Mutating a nanobody against a Sodalis A/B barrel protein

The starting design is a 123-residue nanobody that sits across a helix and a neighbouring strand of its target, a stress-response A/B barrel domain-containing protein from Sodalis. Every structure and outcome here is a computed prediction, not a measurement.

Target sequence: MIEHNVFWQFRHDASQETIRSVAKALLDMGTHIPSIKRARWYDNLSREQRDKGFHHMIALWFEDRSALEAYLAHPHHQSVSGDILLPALAQGVESLLVFDRQAEDGTDGR

Starting nanobody: EVQLLESGGGEVQPGGSLRLSCAASGFTFSDSAMSWYRQAPGKQREWVSTITPNGTTKYAESVKGRFTISRDNAKNTLYLQMSSLRAEDTAVYYCATVGGTEFTIDVDDTKYWGQGTLVTVKP

The two are predicted to dock like this:
Amino acid sequence: MIEHNVFWQFRHDASQETIRSVAKALLDMGTHIPSIKRARWYDNLSREQRDKGFHHMIALWFEDRSALEAYLAHPHHQSVSGDILLPALAQGVESLLVFDRQAEDGTDGR
Amino acid sequence: EVQLLESGGGEVQPGGSLRLSCAASGFTFSDSAMSWYRQAPGKQREWVSTITPNGTTKYAESVKGRFTISRDNAKNTLYLQMSSLRAEDTAVYYCATVGGTEFTIDVDDTKYWGQGTLVTVKP
Repeated sequence: MIEHNVFWQFRHDASQETIRSVAKALLDMGTHIPSIKRARWYDNLSREQRDKGFHHMIALWFEDRSALEAYLAHPHHQSVSGDILLPALAQGVESLLVFDRQAEDGTDGR
Repeated sequence: EVQLLESGGGEVQPGGSLRLSCAASGFTFSDSAMSWYRQAPGKQREWVSTITPNGTTKYAESVKGRFTISRDNAKNTLYLQMSSLRAEDTAVYYCATVGGTEFTIDVDDTKYWGQGTLVTVKP
């Protein structure tokens, strides 16, 4: 499996309600995009003052690279990204950090 | 302490209907995806349906068009409206969640389970 991790910097003026709304919209993609096996939102718990403004992330699991590419090209992902996620970010796509890793099949996230 | 309590199971004739309920506590229900699973006698537990925090839904092919998942965030309650019931729908039905901001349809990813409610569709 592939774990697709996206870390982001929200606008300084984004409310907690706005951030939660974005999280829910991103998790909703699991009902619209068949290639998504799992999605999980995380809050950054670090207190080291080295988070660089990345207070939240989402992890998405895909069966393989082809499934991840289908997700990236999916019209629903593009709509959620453009209409909901990017307007809430501090500097659009420049406020994203992407980290893809190989994950274990059938045991990932457990 | 996450608690899930299913109700509404019983006996029904083929083609009949039932509505299952699940009372939830011990986590932020409105932020969590909620699922129904079922386990027929001698079978593995299988995914039935999931509803996201925003109310979007996904169904297993075997129940699509016959079952409707819904939620009431004000009452912390999950529902499953079952229609056009068949003998193959006979199972213990479980309310389930991971207790956080997560989407999954995999039984192995799911952390919290109710005790289950039995649905029997007579042959």

Residues are numbered sequentially along each chain, without an antibody numbering scheme.

The nanobody's first two binding loops, CDR1 and CDR2, cover the helix. Binder D31 forms salt bridges with target R20 and K24, while binder T52, N54 and T56 all hydrogen-bond to target D28. CDR3 takes the strand: binder T101 and F103 pair backbone to backbone with target W41 and A39, respectively. Binder E102 forms salt bridges with target R38 and R40, and binder D109 also pairs with that R38.

Round 1. Swap in T52H and E102L, and the nanobody ends up a far weaker predicted binder than the start. It has no reliable placement, so only the old contacts offer clues. Leucine cannot keep the salt bridges to target R38 and R40, and histidine may crowd target D28. Either could be responsible.

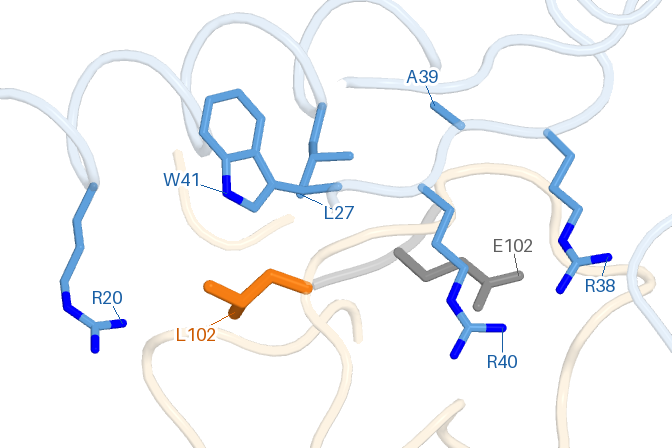
E102L overlaid on the earlier pose near target R38 and R40, with the old side chain gray, the new one orange and target residues blue. The close-ups each come from a single predicted structure, whose polar contacts are dashed; only those that persist from model to model count as bonds in the text.

Round 2. Here's the deal with N54Q plus E102N: it is predicted to bind far worse. Its position on the target is uncertain. Glutamine lengthens a side chain that hydrogen-bonds to target D28, while asparagine removes the charge facing the target's arginines, and both could plausibly hurt.

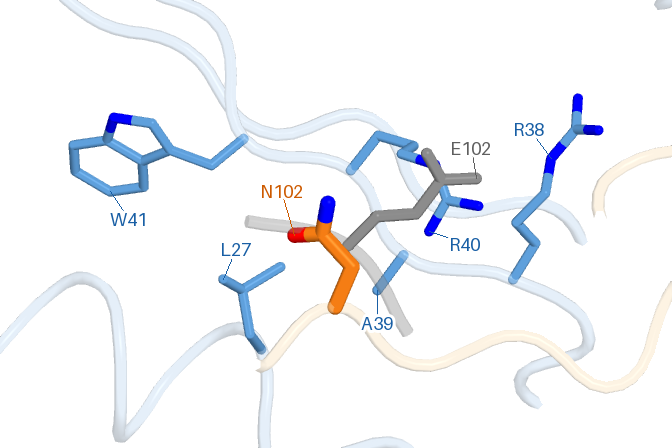
E102N near target R38, A39 and R40.

Round 3. Against the best design so far, still the start, F103W with D109E loses on predicted binding by a wide margin. Binder F103 rests on target G30, and binder D109 on target R38. Both replacements keep the general chemistry but add size, so crowding is possible, though there is no dependable structure to check.

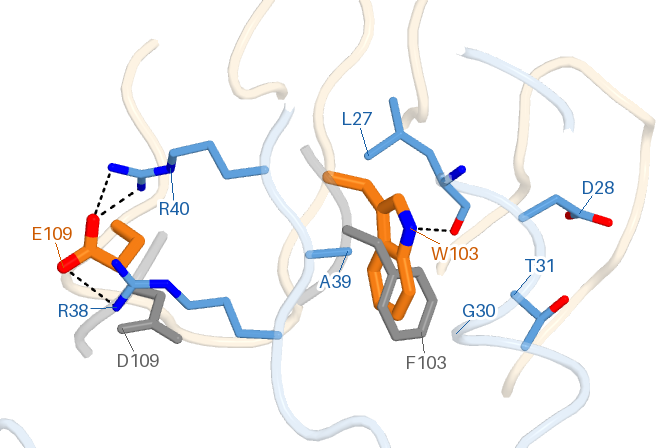
F103W and D109E with target G30, T31, R38 and A39.

Round 4. K111V versus the start: far weaker in the prediction. Binder K111 has no lasting contact with the target, and the variant finds no clear docking position. The contacts do not explain this loss.

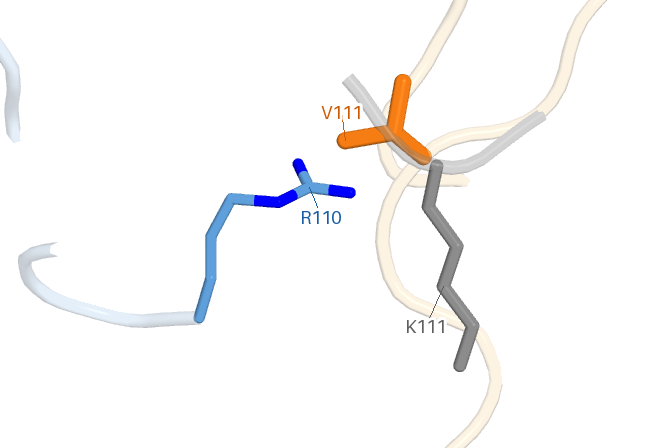
K111V overlaid on the earlier pose, with target R110.

Round 5. A note on N54H with F103Y: predicted binding goes down sharply. The complex is poorly defined. Histidine may disturb the hydrogen bond to target D28, or tyrosine's hydroxyl may fit badly near target G30.

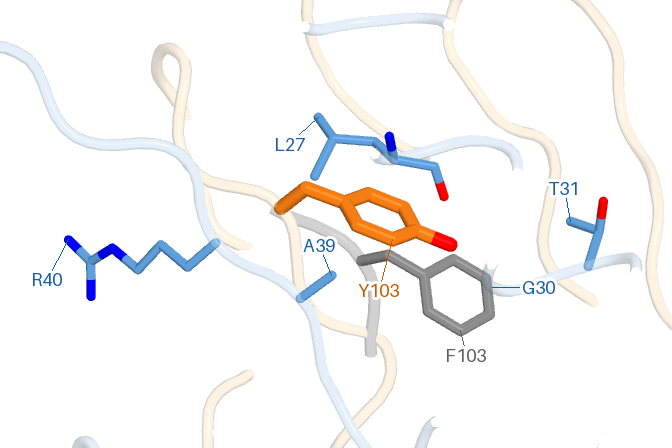
F103Y overlaid on the earlier pose, near target G30, T31 and A39.

Round 6. T101R with T110I is predicted to improve binding. Binder R101 keeps the backbone pairing with target W41 and trades threonine's additional hydrogen bond for packing against target L27 and W41. That packing may outweigh both the nearby positive charge of target R20 and a lost hydrogen bond from binder K58 to target G30. Binder position 110 makes no steady contact before or after, but neither mutation is tested alone, so the credit cannot be divided. Both carry forward.

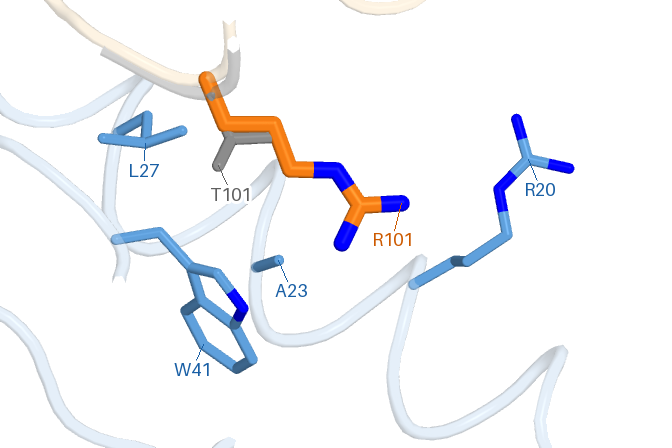
T101R among target R20, A23, L27 and W41.

Round 7. Swap in D31E and the expected result is a much weaker binder than the round 6 design. The charge is unchanged, yet the nanobody no longer settles convincingly. The salt bridges to target R20 and K24 may depend on aspartate's shorter reach.

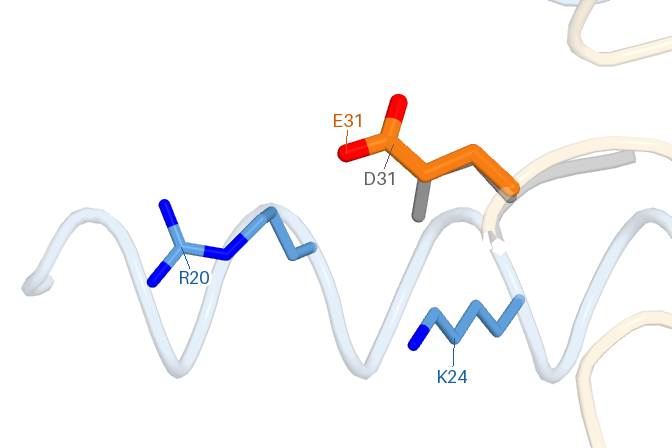
D31E with target R20 and K24.

Round 8. The story with T104I is that it is modelled to bind far worse. Binder T104 only grazes target K37 and R38, and the variant's placement is unreliable. Extra bulk or the missing hydroxyl could matter, but such light contacts explain little.

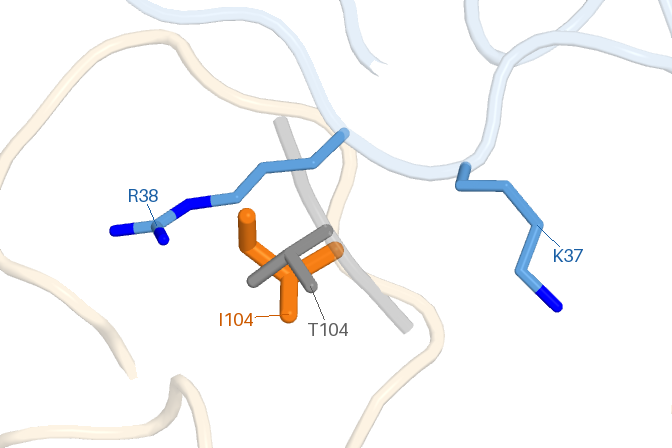
T104I overlaid on the earlier pose, beside target K37 and R38.

Round 9. Against the best design so far, N54Q with E102Q is expected to lose heavily on binding. No trustworthy arrangement emerges. Binder N54 by now only brushes the helix, whereas binder E102 still bridges target R38 and R40. Glutamine keeps glutamate's size without its charge, which suggests the charge matters, although position 102 is never changed alone.

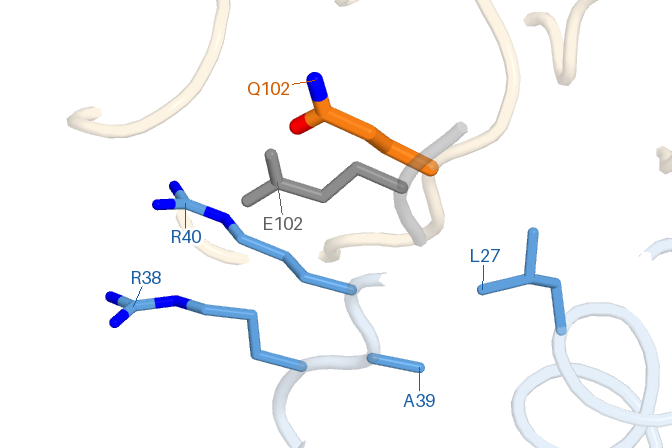
E102Q near target R38, A39 and R40.

Round 10. T52H alone versus the best design so far: predicted to be far weaker. Binder T52 hydrogen-bonds to target D28 and lies against target T31, where a ring may not fit. The new geometry is unresolved, but this mutation can evidently do harm without its round 1 partner.

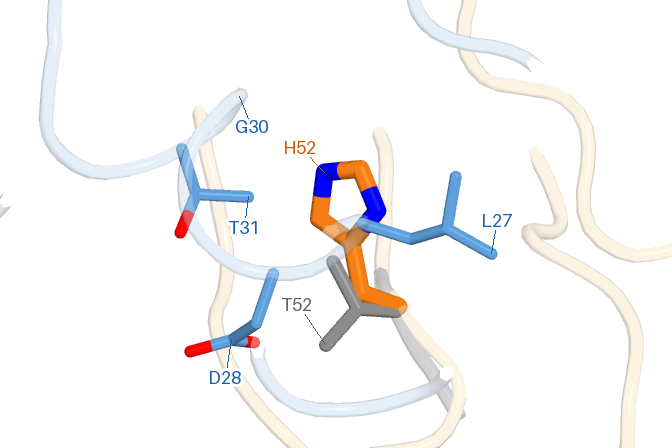
T52H overlaid on the earlier pose, near target D28 and T31.

Round 11. A note on D109Y: computed binding goes up. Tyrosine gives up the salt bridge to target R38 but still lies against it, and aromatic rings generally suit arginine's flat, charged end. Elsewhere, binder R101 gains a salt bridge to target D43 and leaves target R20 and L27. Binder T104 now hydrogen-bonds to the backbone of target K37 and touches target R38, while binder D31 loses its bridge to target R20. The gain may reflect this wider rearrangement. D109Y carries forward.

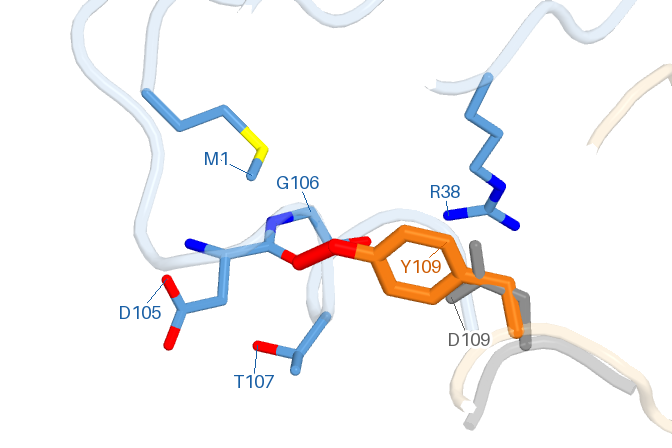
D109Y with target R38, G106 and T107.

Round 12. D106K is predicted to impair binding severely relative to the round 11 design. Both side chains only skim target K37. Replacing a negative charge with a positive one beside that lysine could create repulsion even without close contact.

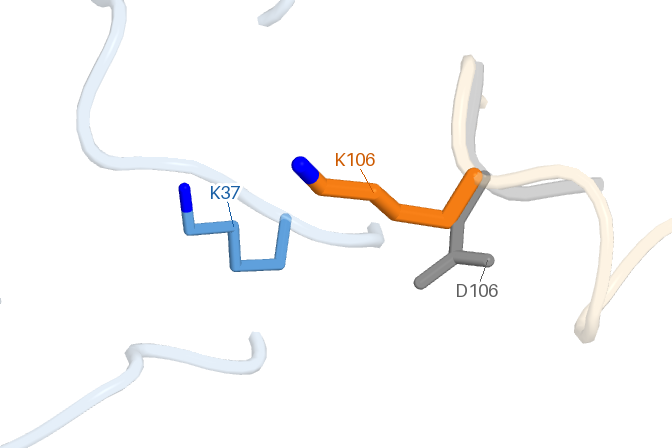
D106K beside target K37.

Round 13. Swap in T56Y and K58W, and the binder ends up far weaker in the prediction. Binder T56 contacts target D28, T31 and H32, and binder K58 leans on that same T31. Two large rings may overfill this patch, though the variant cannot be placed with confidence.

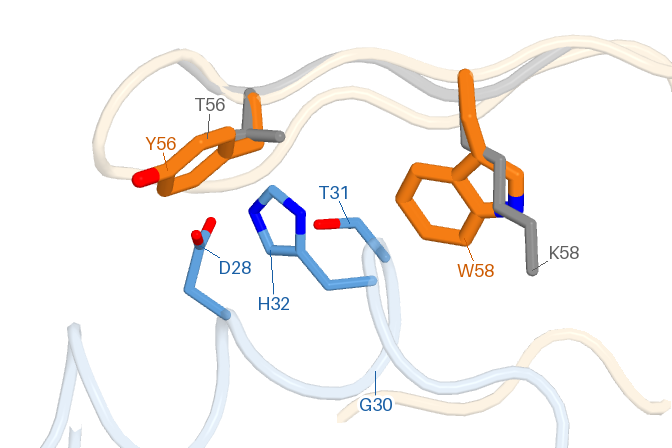
K58W and T56Y overlaid on the earlier pose, near target D28, T31 and H32.

Round 14. Here's the deal with T56Y alone: it is predicted to bind about the same as the best design so far. Tyrosine keeps the packing against target D28, T31 and H32 but loses the hydrogen bond. Binder N54 picks up a bond to target D28 and binder D31 regains target R20, while the links from binder R101 to target D43 and binder T104 to target K37 disappear. These changes may cancel out. The tie points to K58W, alone or in combination, as the trouble in round 13. T56Y is not kept.

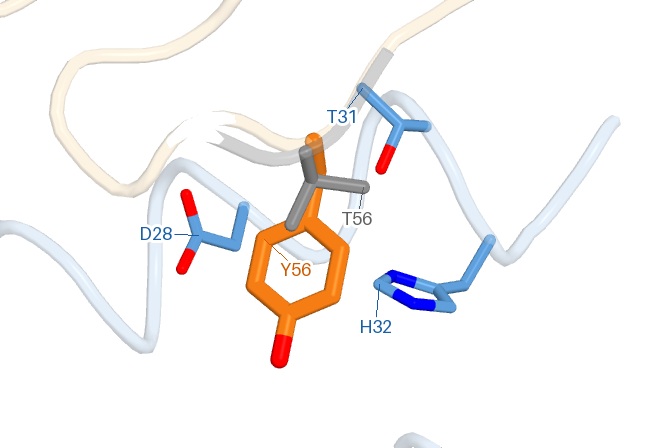
T56Y with target D28, T31 and H32.

Round 15. Against the best design so far, F103N loses badly on computed binding. Binder F103 covers target G30 and T31 while its backbone pairs with target A39. The variant has no clear seat on the target, perhaps because a small polar side chain cannot replace the ring's packing.

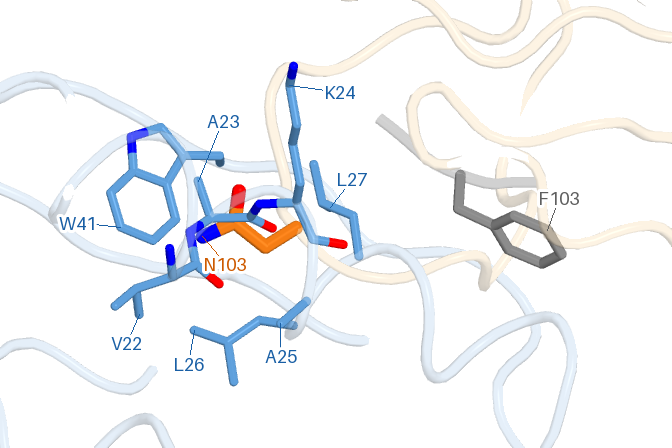
F103N overlaid on the earlier pose, with target A23, K24, L27 and W41.

Round 16. T56S versus the best design so far: stronger, as modelled. Serine keeps the hydrogen bond to target D28 and the packing against target T31, and adds a hydrogen bond to target H32. Dropping threonine's methyl group may let the hydroxyl reach both partners. Binder D31 also recovers its bridge to target R20, although binder T104 loses its hold on target K37 and R38. T56S is kept.

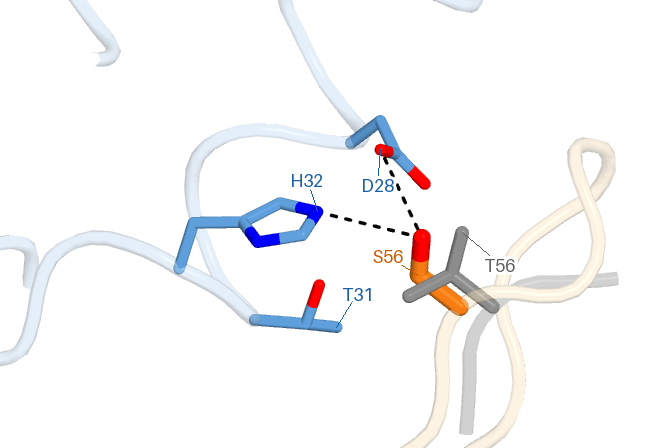
T56S with target D28, T31 and H32.

The best design overall is the round 16 variant, carrying T56S, T101R, D109Y and T110I. It is predicted to bind far better than the start, with a confidently modelled interface.

Final sequence: EVQLLESGGGEVQPGGSLRLSCAASGFTFSDSAMSWYRQAPGKQREWVSTITPNGSTKYAESVKGRFTISRDNAKNTLYLQMSSLRAEDTAVYYCATVGGREFTIDVDYIKYWGQGTLVTVKP

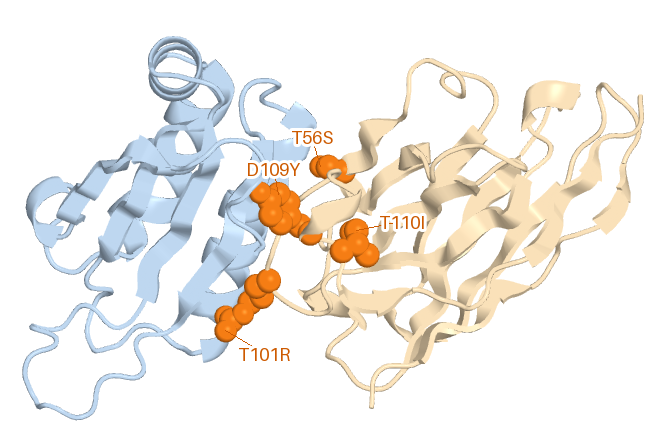
The final complex, with the target pale blue, the binder pale orange and side chains that differ from the start as orange spheres.

So what does this target want? Along its helix, the predictions favor compact polar side chains on the binder: aspartate at 31 for target R20 and K24, threonine at 52 for target D28, and serine at 56 for target D28 and H32. Tyrosine is tolerated at 56 but brings no gain.

Along the strand, they favor backbone pairing through binder positions 101 and 103. In the best design, arginine at 101, introduced together with isoleucine at 110, reaches target W41 and D43, and phenylalanine at 103 covers target G30 and T31. Glutamate at 102 meets target R38 and R40, while tyrosine does better than aspartate at 109, against that R38.

The predictions argue against lengthening binder D31, putting histidine at 52 or asparagine at 103, and, from paired mutations only, neutralizing E102, enlarging F103 or placing tryptophan at 58. They also favor keeping binder T104, D106 and K111, a reminder that a loop residue with little target contact is not necessarily free to change.